Student: How does a binder grip a surface where greasy side chains like valine and leucine lie beside a loop bearing two aspartates? That is the problem at this site on UPF0102 protein D5S17_23030, from Pseudonocardiaceae.

The target: MTTTATAELGTAGEQLATDHLTGHGMVILARNWRGRNGELDVIATDGDQLIVCEVKTRRAATVALPEDAVDDAKARRIRTLAQEWLDSHGLNACAVRYDIIAIIWPPDGTPQLRHIEEAF

The starting 71-residue minibinder: QARSAAELTDEELERRLERFERLIERFREMIEKHSDDEEEYDEIREIYIALYFAYNRLVRALEERERRRAQ

Here is the predicted structure of the unmutated complex.
Amino acid sequence: MTTTATAELGTAGEQLATDHLTGHGMVILARNWRGRNGELDVIATDGDQLIVCEVKTRRAATVALPEDAVDDAKARRIRTLAQEWLDSHGLNACAVRYDIIAIIWPPDGTPQLRHIEEAF
Amino acid sequence: QARSAAELTDEELERRLERFERLIERFREMIEKHSDDEEEYDEIREIYIALYFAYNRLVRALEERERRRAQ
Repeated sequence: MTTTATAELGTAGEQLATDHLTGHGMVILARNWRGRNGELDVIATDGDQLIVCEVKTRRAATVALPEDAVDDAKARRIRTLAQEWLDSHGLNACAVRYDIIAIIWPPDGTPQLRHIEEAF
Repeated sequence: QARSAAELTDEELERRLERFERLIERFREMIEKHSDDEEEYDEIREIYIALYFAYNRLVRALEERERRRAQ
């Protein structure tokens, strides 16, 4: 698999994730938001809280990572980036929820999406 | 999983409308403070529009519920 094909899968996965979020009444505030020390995949809101979503897209269920976890170091970086986003938008009192959207997209089949709320 | 807008009570919808109004006002203020030539400004404008559409959808949902009750 080439680097371009992997990037195209990730982009398609992110689109499916944002379609899922908007279909449930959320508003997408940013995609691939670049902060000082990294990037956030999707930032959304339901009006009550900020929802920061990591999107993980894979081709097959047999390449399963348990729960598609975010390790402690990455979780800490994501929380710091989320606070940076809040500060730059004047939303410091906003509650933040950290989710994972895991997508299994077989080459010959329908993508399967799992939305794991408060994953980290 | 995430709850859809159709599953919310009238009070939850009204609360969400008020919060969207505050977000809309915040992003409007940011638009007014920034130059039109900045790339970040374009993204902020897109957020403002998305929030406004989401707000209108919730208003319509409440109006529809009130029409059904009046029958």

Tutor: The nonpolar patches need covering without stranding the charges. All structures and binding effects here are a prediction model's estimates, not measurements.

Student: Binder F27 rests against target H89, and binder A54 grazes target V27. Do F27S and A54I weaken the interaction?

Tutor: Yes, it is predicted to weaken, and no reliable binding mode emerges. Losing the aromatic ring may cost packing, or isoleucine may crowd the surface.

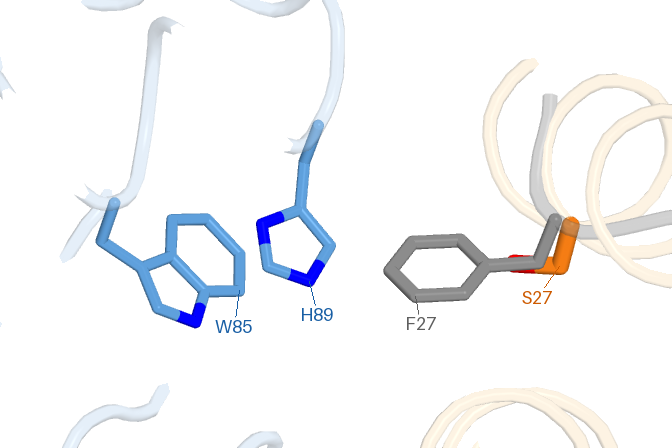
F27S on the earlier pose near target W85 and H89, with old side chains gray, new ones orange and target residues blue. Throughout, dashed lines are the polar contacts of just the one model drawn; the text goes by what most predictions agree on, which may be fewer bonds.

Student: Binder R19 touches target G47 and forms a salt bridge with D48, while binder F20 covers target V27, D46 and G47. What's the verdict on R19L with F20A?

Tutor: Indifferent: no real predicted change. The binder shifts, its L19 meets target C94, A20 has no steady partner, and its F27 and M30 leave target H89. Binder R16 takes over the D48 bridge, perhaps compensating.

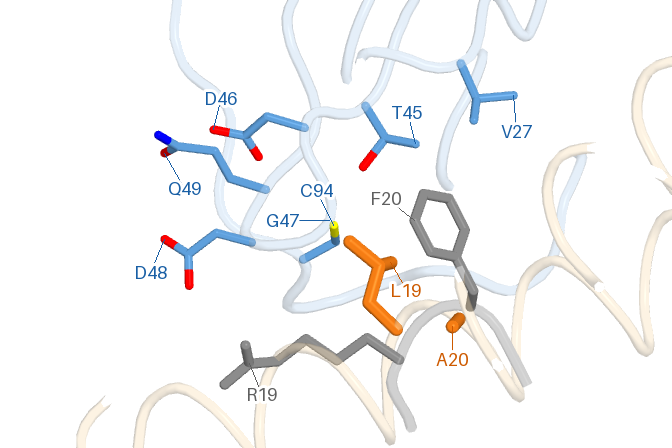
R19L and F20A near target V27, D46, G47, D48 and C94.

Student: Binder R16 lies against target D46, hydrogen-bonding to its backbone, and binder L23 contacts target L91. Does R16K with L23I beat the best design so far?

Tutor: No, it is modelled as equivalent. K16 keeps the hydrogen bond and bridges to target D48, while I23 still meets L91. The pose shifts, trading some contacts, but both mutations preserve their chemistry, which probably explains the tie.

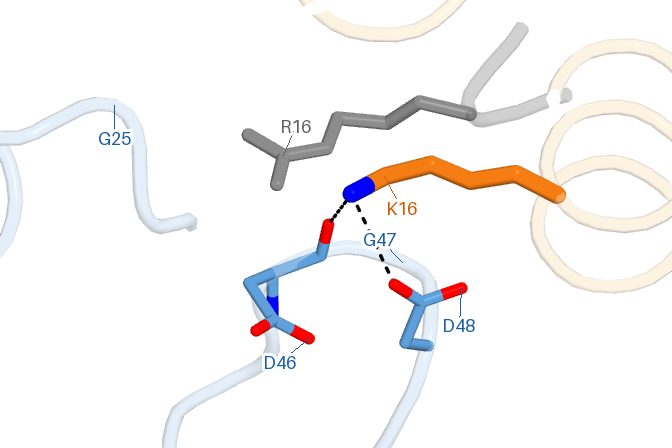
R16K beside target D46, G47 and D48.

Student: Binder R16 and F20 both touch target D46. Do R16Y and F20Y weaken the interaction?

Tutor: Yes, in the prediction, which finds no dependable pose. Removing a positive charge beside the aspartates could be responsible, as could adding a hydroxyl to the ring at 20.

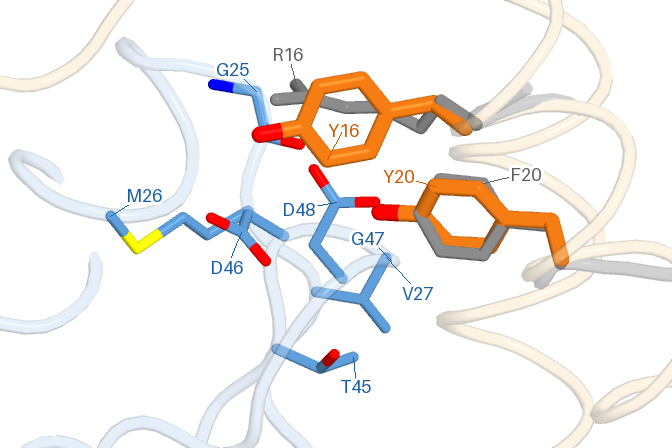
R16Y and F20Y on the earlier pose, near target V27, D46 and D48.

Student: Binder A50 and L51 brush target V27, and L51 also brushes L29. What's the verdict on A50G with L51V?

Tutor: Unfavorable: weaker predicted binding, with uncertain placement. Both shrink nonpolar side chains, and both may destabilize the second helix.

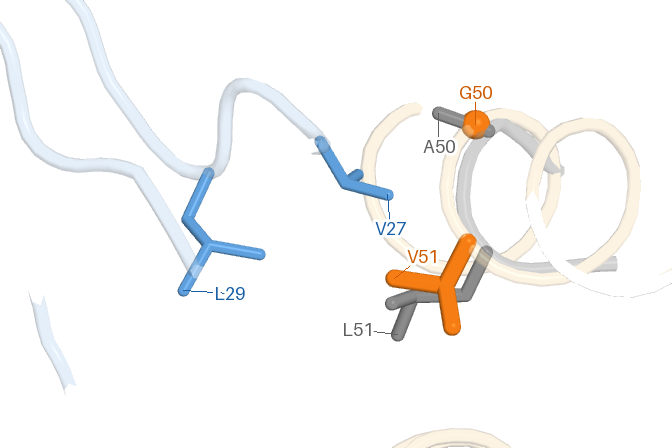
A50G and L51V facing target V27 and L29.

Student: Binder R19 pairs with target D48, and binder M30 leans on target H89. Is the R19K, M30H variant stronger?

Tutor: No, it is computed to be equivalent. Both replacements keep their partners, which likely explains it. Binder R16 moves its hydrogen bonding from target D46 to the H24 and G25 backbone, and binder A2 gains a backbone bond to H24.

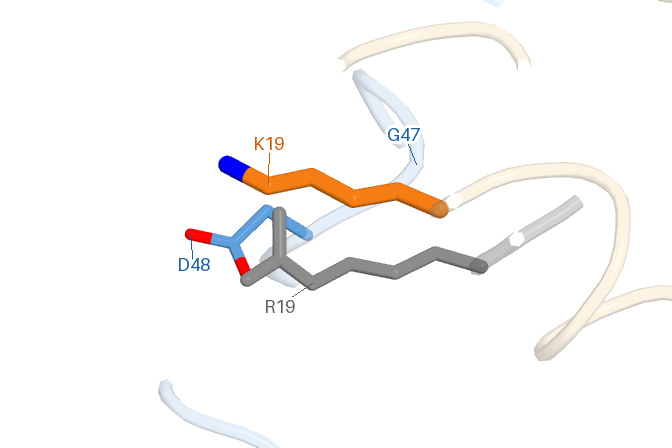
R19K beside target G47 and D48.

Student: Binder Q1 skims target E117, and binder R16 holds the target's D46 backbone. Do Q1D and R16H weaken the interaction?

Tutor: Yes, weaker binding is expected, without a convincing pose. Aspartate might repel E117, and histidine is shorter than arginine and mostly neutral.

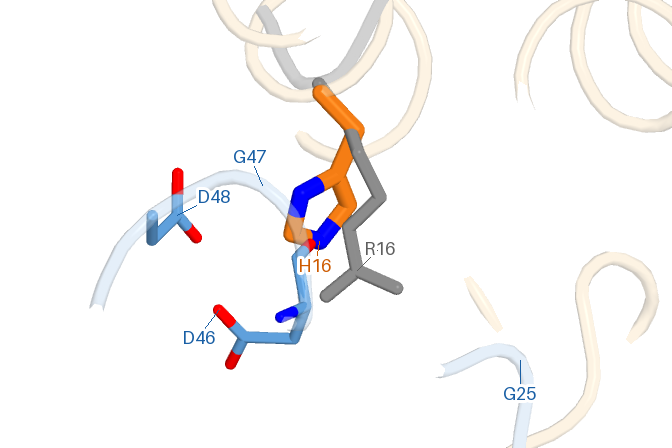
R16H on the earlier pose, near target D46, G47 and D48.

Student: What about Q1Y with F20N, changing that light touch on target E117 and the ring over target V27, D46 and G47?

Tutor: Unfavorable: predicted binding falls and the pose becomes unclear. Alanine was tolerated at 20 alongside R19L, so ring loss alone is a doubtful explanation. Asparagine's polarity or the new tyrosine may matter.

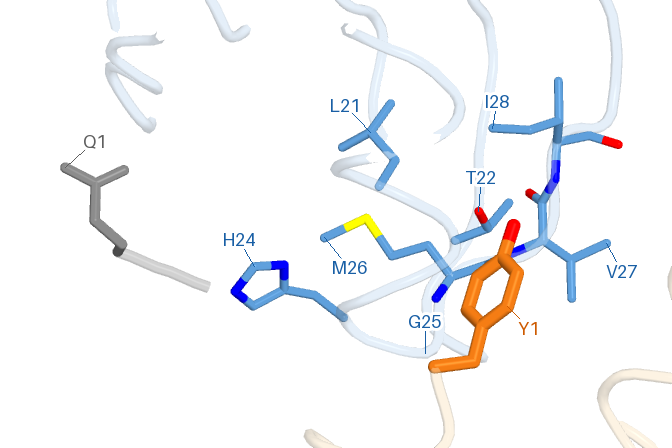
Q1Y on the earlier pose, near target L21, H24 and M26.

Student: Binder A5 has no steady target contact, and binder F27 meets target H89. Is the A5L, F27N variant stronger?

Tutor: No, it is predicted to be weaker, with no settled placement. A small polar residue at 27 again accompanies a loss, suggesting that nonpolar bulk helps there, though neither variant isolates it.

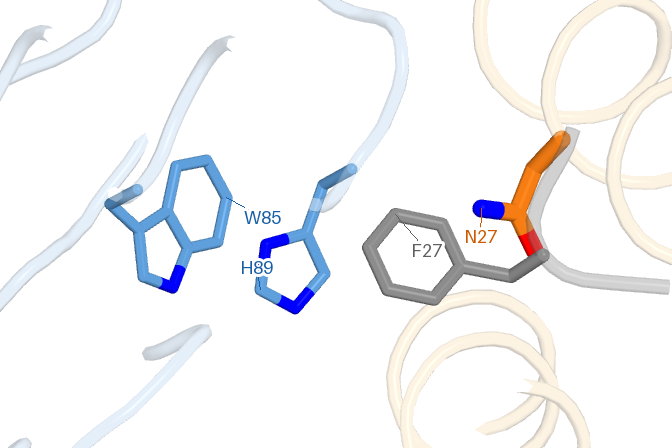
F27N near target W85 and H89.

Student: Binder R3 grazes target H24, and binder R15 grazes target D48. Do R3Y and R15K weaken the interaction?

Tutor: No, the modelled interaction is essentially unaffected. Y3 only brushes target H24 and E117, and K15 has no lasting partner. Both positions seem peripheral in this pose.

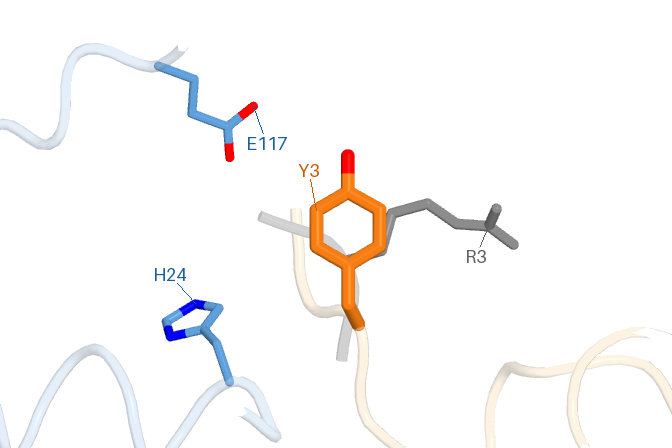
R3Y near target H24 and E117.

Student: Binder R15 is just within reach of target D48, and binder I47 sits on target L29. What's the verdict on R15L with I47H?

Tutor: Unfavorable: weaker computed binding and no trustworthy pose. Polar histidine probably suits L29 poorly, though the lost charge at 15 may contribute.

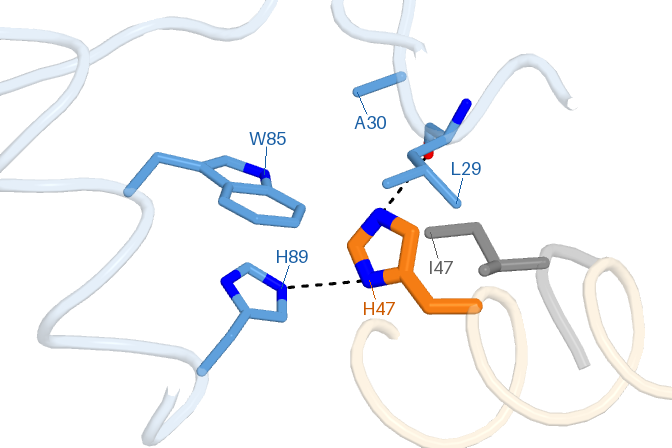
I47H near target L29, A30, W85 and H89.

Student: Binder L51 lightly touches target V27 and L29, and binder A54 just reaches V27. Is the L51E, A54G variant stronger?

Tutor: No, the prediction is weaker, and the binder's position is unresolved. Glutamate would put a charge against nonpolar side chains, and glycine may loosen the helix.

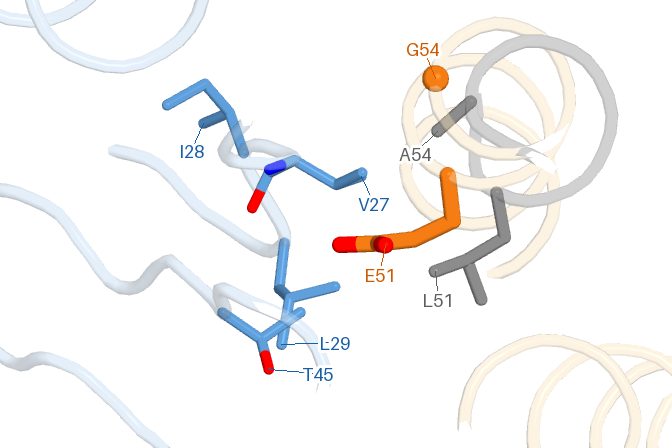
L51E and A54G on the earlier pose, facing target V27 and L29.

Student: Binder A2 contacts target H24, and binder R26 contacts target G90. Do A2M and R26K weaken the interaction?

Tutor: No, it is predicted to tighten, and this becomes the best design so far. Binder M2 reaches target H24 and M26. Binder K26 hydrogen-bonds to the target's G90 backbone and touches L91, which binder L23 releases. Either methionine's longer reach or the lysine's contacts could explain the gain.

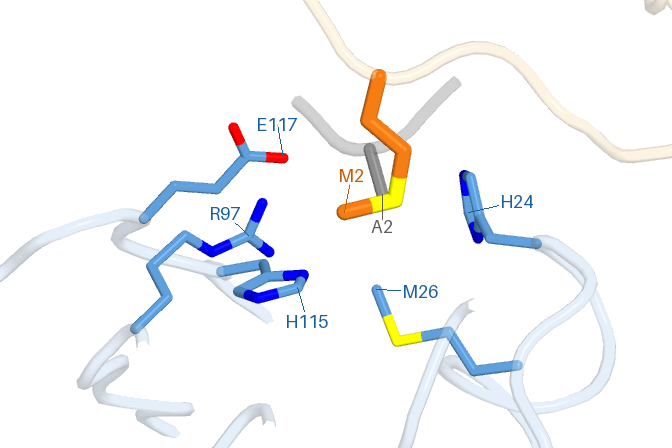
A2M among target H24, M26, H115 and E117.

Student: In that design, binder E43 skirts target A30, W33, W85 and H89, and binder I47 rests on target L29. What's the verdict on E43H with I47F?

Tutor: Very unfavorable: much weaker predicted binding, with no credible pose. Phenylalanine is nonpolar, so shape may be the trouble: like histidine at 47, it replaces a branched chain with a ring. E43H could also be responsible.

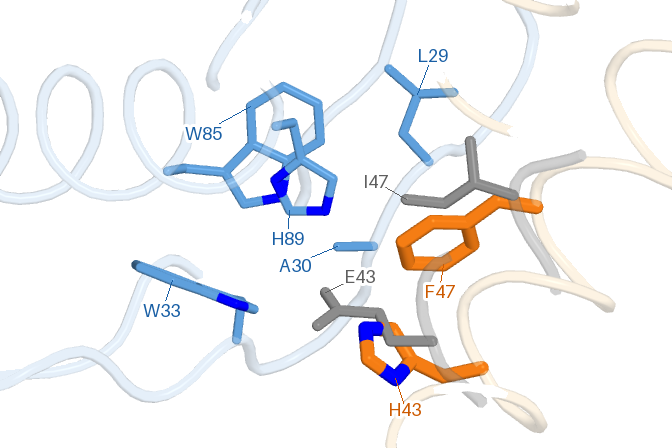
E43H and I47F near target L29, W33, W85 and H89.

Student: Binder R19 still touches target G47 and bridges to D48, while binder R22 has no steady partner. Is the R19G, R22F variant stronger?

Tutor: Yes, far stronger in the prediction, so both mutations carry forward. Binder F22 lies against target L91, and G19 only grazes G47. The pose shifts, with binder R15 bridging to target D48 and R16 to D46. Binder R16 and K26 lose their hydrogen bonds to the target backbone, and F27 leaves target H89. Plausibly the ring buries L91 while glycine makes room for the shift, but their shares can't be separated.

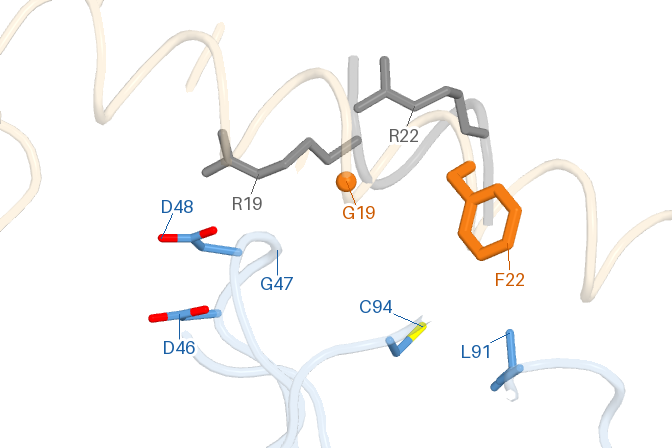
R19G and R22F near target D46, G47, D48 and L91.

Student: Binder R16 now touches target G47 and pairs with D46, and binder M30 contacts target H89. Do R16M and M30L weaken the interaction?

Tutor: Yes, predicted binding drops sharply, leaving no well-defined pose. Methionine cannot form the salt bridge, and every variant that removes the charge at 16 fares worse. Each carries a second mutation, though, so M30L may share the blame.

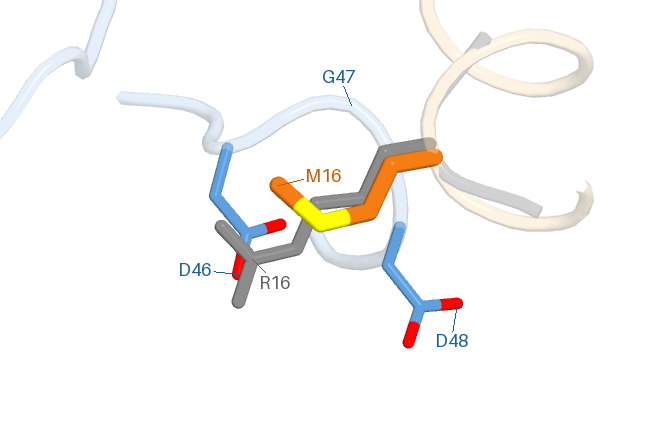
R16M on the earlier pose, near target D46, G47 and D48.

Student: Which design is best overall?

Tutor: The one carrying A2M, R19G, R22F and R26K. It is predicted to bind far better than the start, with a confidently modelled interface.

Its sequence: QMRSAAELTDEELERRLEGFEFLIEKFREMIEKHSDDEEEYDEIREIYIALYFAYNRLVRALEERERRRAQ

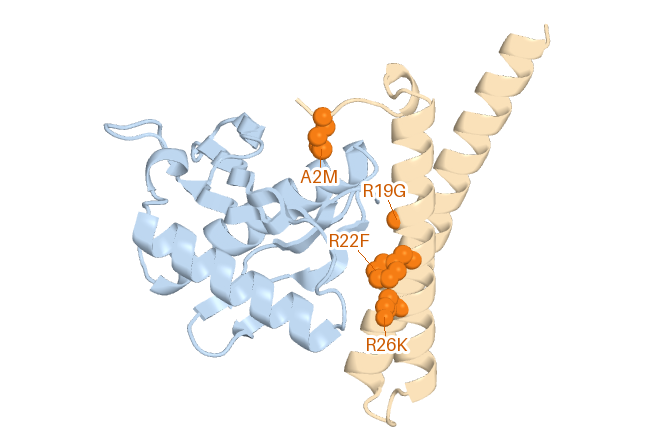
The final complex, target pale blue and binder pale orange, with side chains changed from the start as orange spheres.

Student: So what does this target want from a binder?

Tutor: The predictions favor positive charges at the acidic loop, with binder R15 at target D48 and binder R16 at target D46. Lysine served at 16 in the starting design, and 19 need not be charged.

Around those bridges they favor nonpolar coverage. Binder F22, L23 and the chain of K26 gather around target L91. Binder F27 and I47 cover target L29, binder L51 meets target V27, and binder M30 meets target H89. Binder F20 lies over target D46 and G47, while binder M2 reaches target H20, L21, H24, M26 and H115.

They argue against an uncharged residue at binder position 16, polar replacements at 20 and 27, rings at 47, and smaller or charged residues on the second helix facing target V27 and L29. Because the mutations come in pairs, each warning remains an inference.